User: The target is a DUF4325 domain-containing protein from Moraxellaceae.

Target sequence: MSDMIINIATDFYPRPAGRFSSDGEYTGQTFRENFLKPKLKVLQSSVGSHLVIDFTGVTMAGSSFLEEAFGGLVRNDQFSKDFLKKVLIIKSPRRPIIKERIETYIEEA

Starting nanobody, numbered sequentially along the chain: QVQLQESGGGLVQPGGSLRLSCAASGFNFRFHFMSWVRQAPGEGREWVSYIRPVNGGTYYADSVKGRFTIARDNVKNTLYLLMDSLKSDDTAVYYCARLIAVTGPEPPLEAIDVWGQGTQVTVSS

The two are predicted to dock like this:
């Protein structure tokens, strides 16, 4: 299976914010549950495929959004940190701090 | 239960039009990639079109480009395929399908995690 690609700005929202689904429409919990978790479950049984999360066109991504979306994968959905490091590819060339923050949230979760 | 239920197939003359519908239930429809796949008699399944979540960017196989239109109604949880200028080559069972992801302009069939039952389209010359 080839790599899976999600562009957040067009497939979800260009300014995601908030932690829980009760906070609004385009939150970390919503992205994790609808986009990340289903795809990562498929990739647990695959070899050599990645999930590419492309932040091109995202103009704001709040810390609560990022921590819940990505830290929640470890905390709530019990994906291993080693698996996530192997499978997730974060593309944020114009805002490299986003990739760094996501990696920190996964490591510290 | 995740379910996809197609309707709108039938018999049509060459040059005619049909609209296929696919009612989706059991999942958050607007956040999923959706597609149409067809299978002609005695042939393998062939990807026809797909549509991205929310904003609905659309993609088509070369064989149907300019004649078919995929659309989604995220309020009614319904996927559509509007087929114009139908040819005998379009005769097939048409399946509504949910894509787990897309990897390029032509997603592989293995990227489909839910299939509908199919609806027959027959273009008689």
């Amino acid at each position: 299976m080839s790599d899976m690609i999600i562009n957040i700005a067009t497939d979800f929202y260009p300014r995601p914010a908030g932690r829980f689904s009760s906070d609004g429409e385009y939150t970390g919990q919503t992205f994790r549950e609808n986009f990340l978790k289903p795809k990562l479950k498929v990739l647990q049984s695959s070899v050599g495929s990645h999930l590419v999360i492309d932040f091109t066109g995202v103009t704001m991504a709040g810390s609560s959004f990022l921590e819940e979306a990505f830290g929640g994968l470890v905390r709530n959905d019990q994906f291993s940190k080693d698996f996530l490091k192997k499978v997730l590819i974060i593309k944020s060339p114009r805002r490299p701090i986003i990739k760094e923050r996501i990696e920190t949230y996964i490591e510290e979760a | 239960q995740v379910q996809l239920q197609e309707s709108g197939g039938g018999l049509v003359q060459p040059g005619g039009s049909l609209r296929l519908s696919c009612a989706a239930s059991g999942f958050n429809f607007r956040f999923h990639f959706m597609s149409w796949v067809r299978q002609a008699p005695g042939e393998g399944r062939e990807w026809v079109s797909y549509i991205r979540p929310v904003n609905g960017g659309t993609y088509y196989a070369d064989s149907v480009k300019g004649r078919f239109t995929i659309a989604r109604d995220n309020v009614k949880n319904t996927l559509y395929l509007l087929m114009d200028s139908l040819k005998s080559d379009d005769t097939a069972v048409y399946y509504c399908a949910r894509l787990i992801a897309v990897t390029g302009p032509e997603p592989p069939l293995e990227a489909i995690d839910v299939w509908g039952q199919g609806t027959q389209v027959t273009v008689s010359s």

Expert: All structures and effects on binding here are computed, not measured, with each outcome reflecting how a structure prediction model rates the interface.

User: What does I100V do in the nanobody's CDR3?

Expert: Ile100 rests against target Pro38 and Val42 and makes a backbone hydrogen bond to target Lys39. Valine is predicted to be strongly deleterious. No reliable pose emerges, so the starting interface may be too fragile to spare even a little hydrophobic surface.

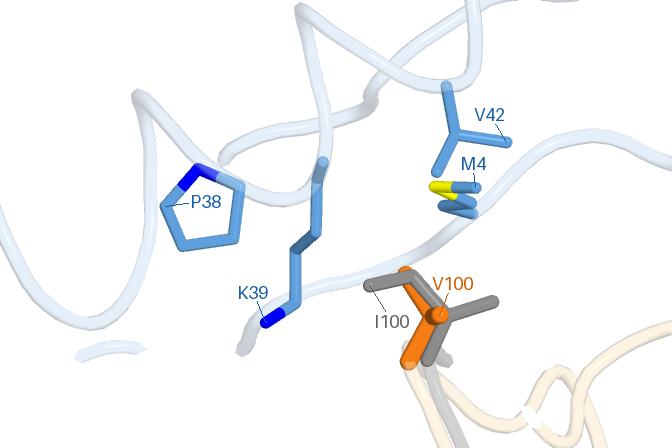
I100V beside target Pro38, Lys39 and Val42, with the old side chain gray, the new one orange and target residues blue. The close-ups each come from a single predicted structure, whose polar contacts are dashed; the text follows the consensus of the predictions, so the two can differ.

User: And I100E at the same position?

Expert: This replaces the same isoleucine against target Pro38 and Val42, and is predicted to impair binding severely. The nanobody cannot be placed with confidence; a carboxylate probably suits that nonpolar patch poorly, despite target Lys39 nearby.

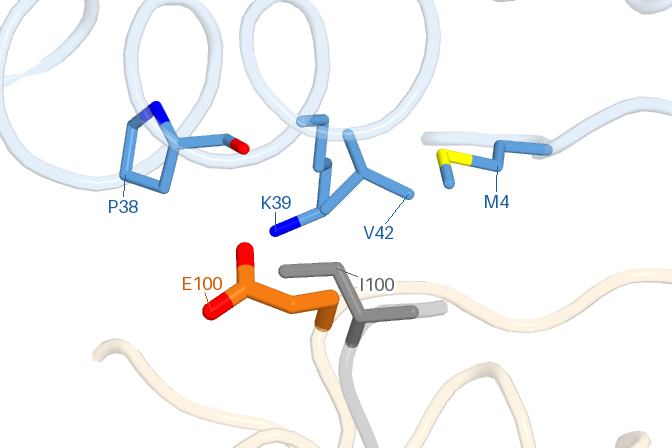
I100E near target Met4, Pro38, Lys39 and Val42.

User: What about N28P+F33L in CDR1?

Expert: Asn28 grazes target Asn34, while Phe33 brushes target Ile5, Asp11 and Lys39. Together the substitutions are predicted to be highly deleterious, leaving no dependable pose. Proline might distort the loop, or leucine might remove aromatic support, but neither effect is isolated.

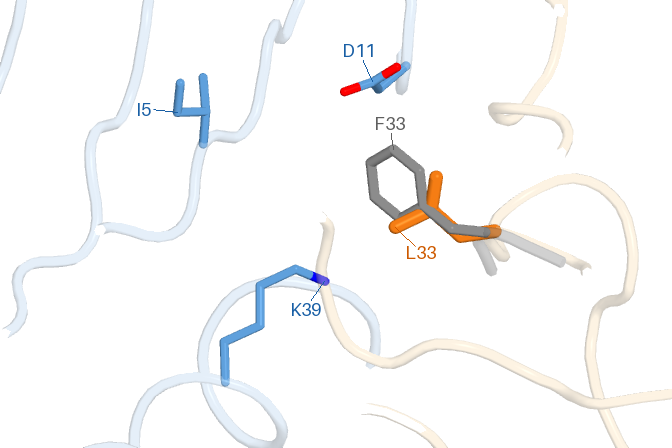
F33L with target Ile5, Asp11 and Lys39.

User: How does R30T+F33M fare?

Expert: In CDR1, Arg30 forms a salt bridge with target Glu25, and Phe33 has those same light contacts. The pair is predicted to impair binding. Neither new residue holds a steady contact, and binder Ile100 loses its packing against target Pro38. The missing charge pair could contribute, though methionine may share the blame.

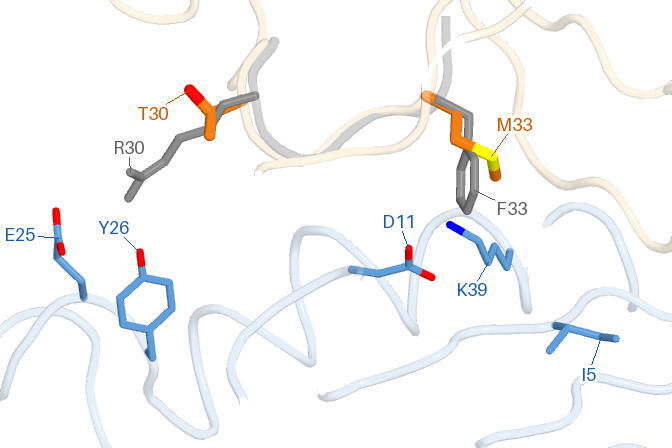
R30T+F33M with target Ile5, Asp11, Glu25 and Lys39.

User: What happens with F31V?

Expert: Phe31 of CDR1 nestles among target Phe12, Tyr26, Thr30, Asn34 and Phe35. A strongly deleterious effect is predicted, so the starting design remains the incumbent, the best so far. There is no trustworthy pose, and valine is probably too small to fill this largely aromatic pocket.

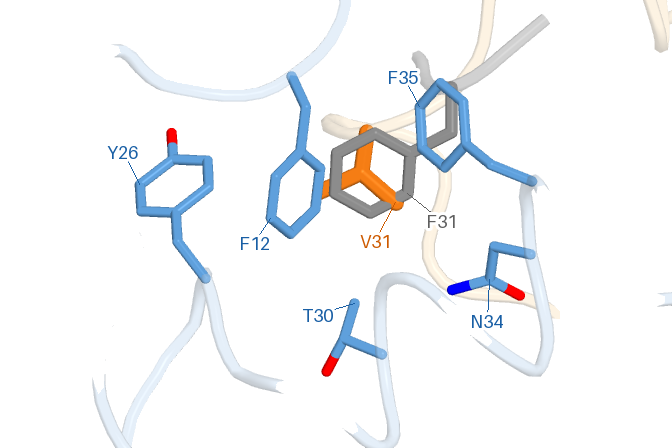
F31V amid target Phe12, Tyr26, Thr30, Asn34 and Phe35.

User: And V54G, in CDR2?

Expert: Val54 leans on target Asp11. Glycine is predicted to improve binding, and this variant becomes the incumbent. Gly54 only skims target Thr10 and Asp11, while the binder loses Arg30's bridge to target Glu25 and Ile100's packing on target Pro38. The contacts do not explain the gain; glycine may relieve crowding or ease the loop's turn.

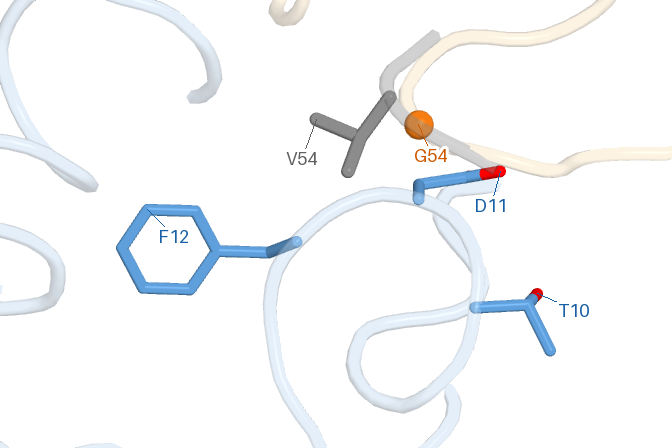
V54G beside target Thr10, Asp11 and Phe12.

User: What does R30K do on that background?

Expert: Arg30 now has only glancing contact with target Asp11, Glu25 and Tyr26. Lysine is predicted to be neutral and is not kept. It forms a salt bridge with target Glu25, which suggests that this pairing adds little.

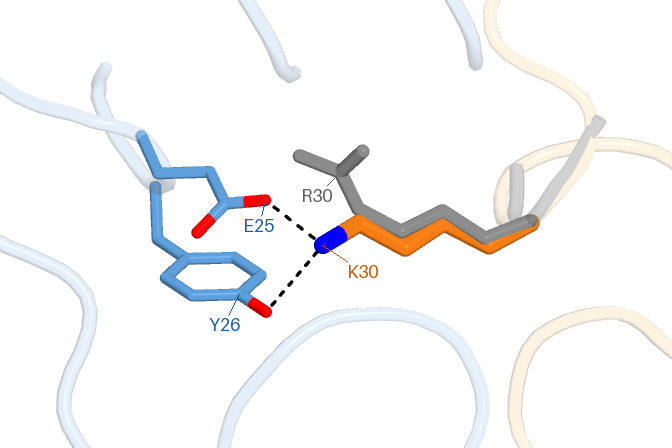
R30K near target Glu25 and Tyr26.

User: How about H32Q+F33Y in CDR1?

Expert: His32 brushes target Asn34, and Phe33 now lies against target Ile6. The combination is predicted to be beneficial, and both substitutions join the incumbent. Gln32 has no stable target contact, but Tyr33 hydrogen-bonds to target Asp11 and packs against it and target Phe35.

Elsewhere in the binder, Asn55 gains a backbone hydrogen bond with target Thr10, Ile100 regains target Pro38, and Thr103 meets target Asp3, while Asn28 loses a hydrogen bond to target Asn34. Tyrosine plausibly helps by keeping the ring and offering the carboxylate a hydroxyl, but the trial cannot separate it from glutamine.

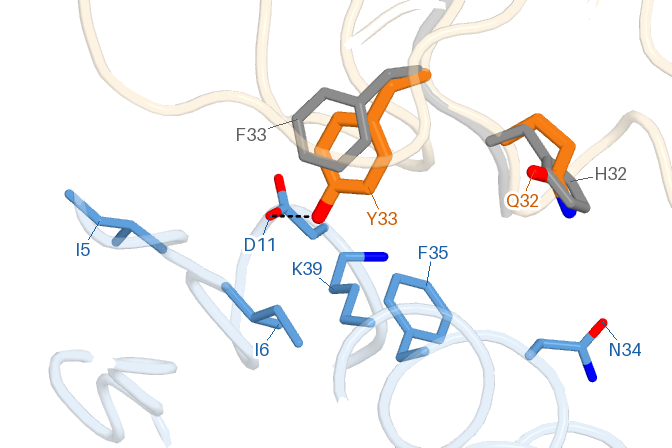
H32Q+F33Y with target Ile6, Asp11, Asn34 and Phe35.

User: What does I100V do in this incumbent?

Expert: Ile100 touches target Pro38 and Val42, with its backbone hydrogen bond to target Lys39. This time valine is predicted to be neutral, and isoleucine stays. Val100 keeps those contacts, it and binder Tyr33 pack against target Lys39, and binder Arg30 regains its salt bridge. Better support elsewhere may now make the shorter side chain tolerable.

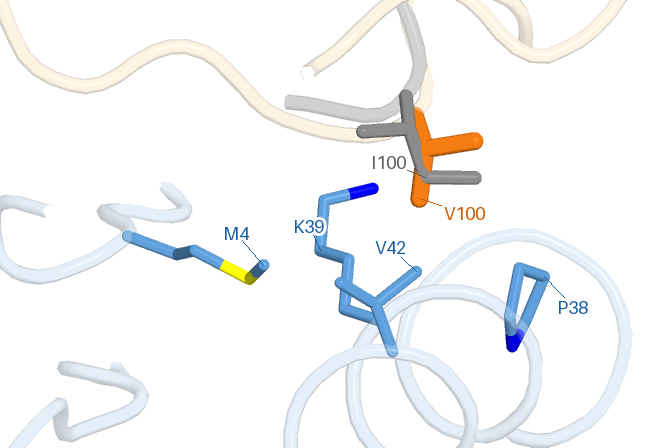
I100V with target Met4, Pro38, Lys39 and Val42.

User: And A111L, also in CDR3?

Expert: Ala111 has no consistent contact with the target. Leucine is predicted to improve binding and is carried forward. It reaches target Met1 and Met4, probably burying nonpolar surface that alanine is too short to cover. Binder Arg30 also recovers its bridge to target Glu25, and binder Tyr33 trades packing on target Phe35 for target Lys39.

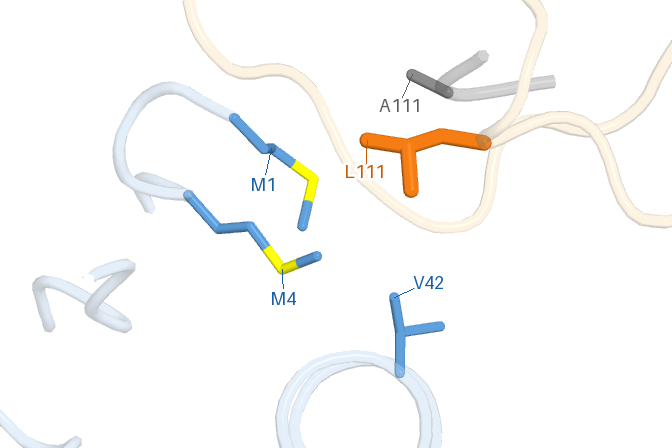
A111L near target Met1, Met4 and Val42.

User: What comes of F31R?

Expert: Binder Phe31 still occupies the pocket lined by target Phe12, Tyr26, Thr30, Asn34 and Phe35. Arginine is predicted to impair binding drastically, and no credible pose results. Taken with valine, this suggests that the pocket needs a large hydrophobic ring, which a long, charged side chain cannot replace.

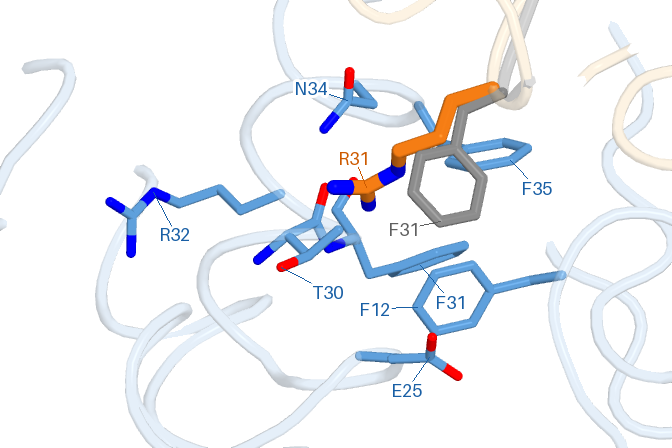
F31R laid onto the earlier design's pose, near target Phe12, Thr30, Asn34 and Phe35.

User: How does R52H fare in CDR2?

Expert: Arg52 forms a salt bridge with target Asp11 and a hydrogen bond to the backbone of target Ile5. The predicted effect is neutral, so arginine remains. His52 packs against target Asp11 and hydrogen-bonds to it, while binder Tyr33 loses its packing on target Lys39. A hydrogen-bonding partner apparently serves this aspartate about as well as a salt bridge.

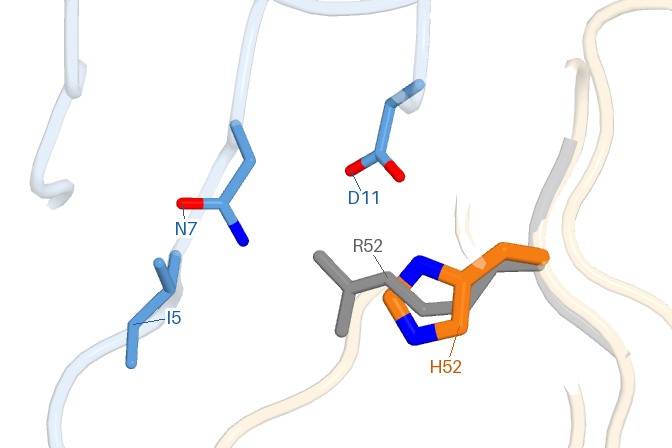
R52H beside target Ile5, Asn7 and Asp11.

User: What about N55Y in the same loop?

Expert: Asn55 bonds backbone to backbone with target Thr10. Tyrosine is predicted to leave binding essentially unchanged and is not adopted. The hydrogen bond persists, presumably because it does not involve the side chain.

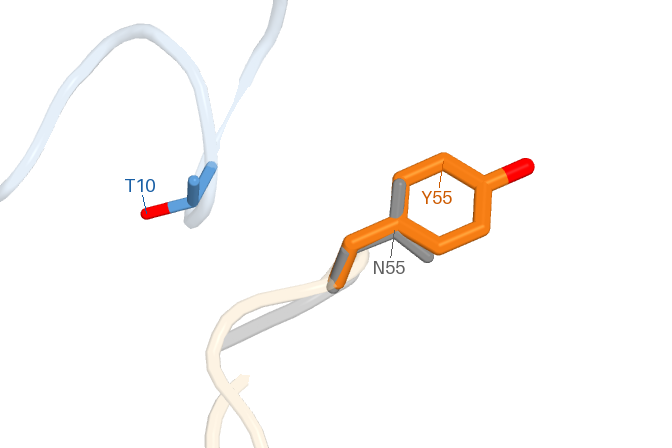
N55Y next to target Thr10.

User: And R30K in the present incumbent?

Expert: Arg30 now pairs with target Glu25 and hydrogen-bonds to target Tyr26. The substitution is again predicted to be neutral, and arginine stays. Lys30 keeps the salt bridge and packs against target Glu25 but lacks the bond to the tyrosine, which therefore seems dispensable.

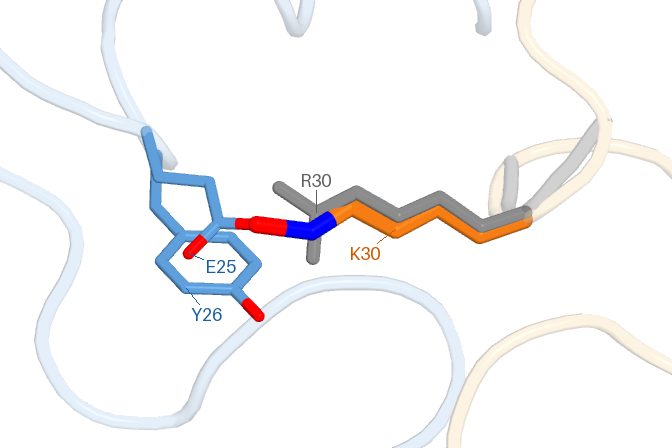
R30K with target Glu25 and Tyr26.

User: What does G54E do?

Expert: Gly54 makes only faint contact with target Thr10 and Asp11. Glutamate is predicted to be deleterious, so glycine is retained. Glu54 packs against target Asp11 and Phe12, but that brings like charges together. Since valine also fares worse than glycine, bulk or lost backbone freedom may matter too.

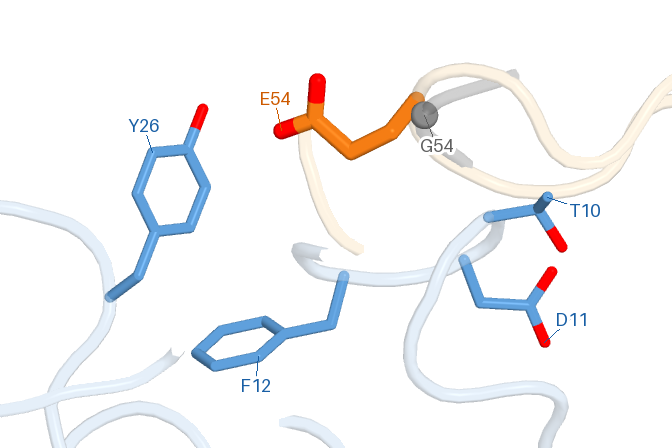
G54E near target Thr10, Asp11, Phe12 and Tyr26.

User: How does I100V behave alongside binder Leu111?

Expert: Ile100 now packs against target Pro38, Lys39 and Val42 and retains its backbone hydrogen bond. Valine is predicted to make little difference, leaving the incumbent as it is. Val100 gives up only target Val42, while binder Tyr33 gains target Phe35. This again fits an interface with enough support to absorb a small loss.

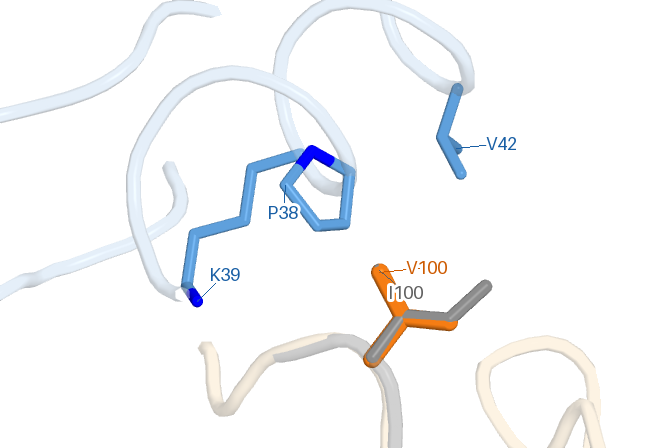
I100V beside target Pro38, Lys39 and Val42.

User: What happens with G56Y in CDR2?

Expert: Gly56 grazes target Thr10 and Asp11. Tyrosine is predicted to impair binding and is dropped. It finds no lasting target contact, so the contacts offer little explanation; the loop may need glycine's flexibility here.

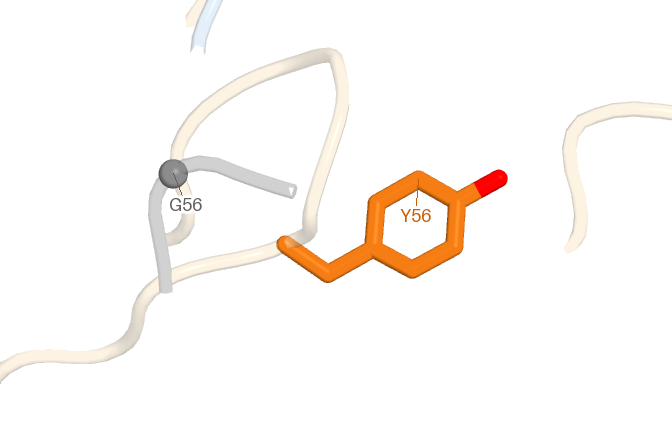
G56Y with the old binder laid onto the new pose and no target residue close enough to draw.

User: Which design is best overall?

Expert: The incumbent carrying H32Q+F33Y+V54G+A111L, a combination predicted to improve binding greatly over the start, with a confidently modelled interface.

Final sequence: QVQLQESGGGLVQPGGSLRLSCAASGFNFRFQYMSWVRQAPGEGREWVSYIRPGNGGTYYADSVKGRFTIARDNVKNTLYLLMDSLKSDDTAVYYCARLIAVTGPEPPLELIDVWGQGTQVTVSS

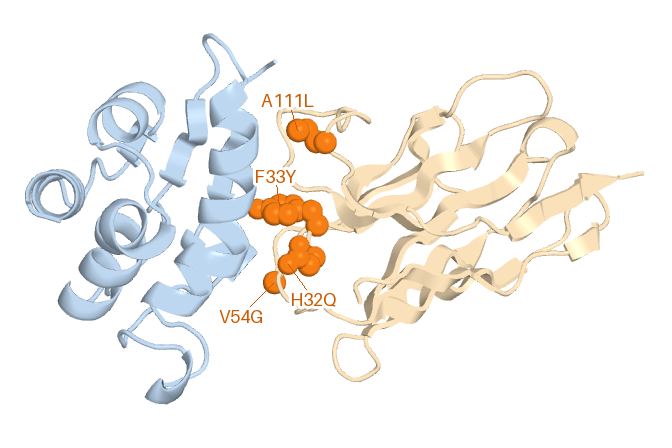
The final complex, with the target pale blue, the binder pale orange and side chains that differ from the start as orange spheres.

User: What does this target want from a binder?

Expert: The predictions favor a hydrophobic ring at binder position 31, seated among target Phe12, Tyr26 and Phe35. They also favor aliphatic side chains in CDR3: Leu111 against target Met1 and Met4, and Ile100 against target Pro38, Lys39 and Val42, with valine tolerated only in the improved designs.

Around target Asp11, they favor hydrogen-bond donors on the binder: arginine or histidine at 52, and Tyr33, which is assessed only together with Gln32. Either arginine or lysine at binder position 30 suits target Glu25. Backbone hydrogen bonds also join binder Asn55 to target Thr10 and binder Val102 to target Ile5.

In the binder, the predictions argue against a small or positively charged residue at 31, an acid at 54 or 100, and added bulk in place of the glycines at 54 and 56.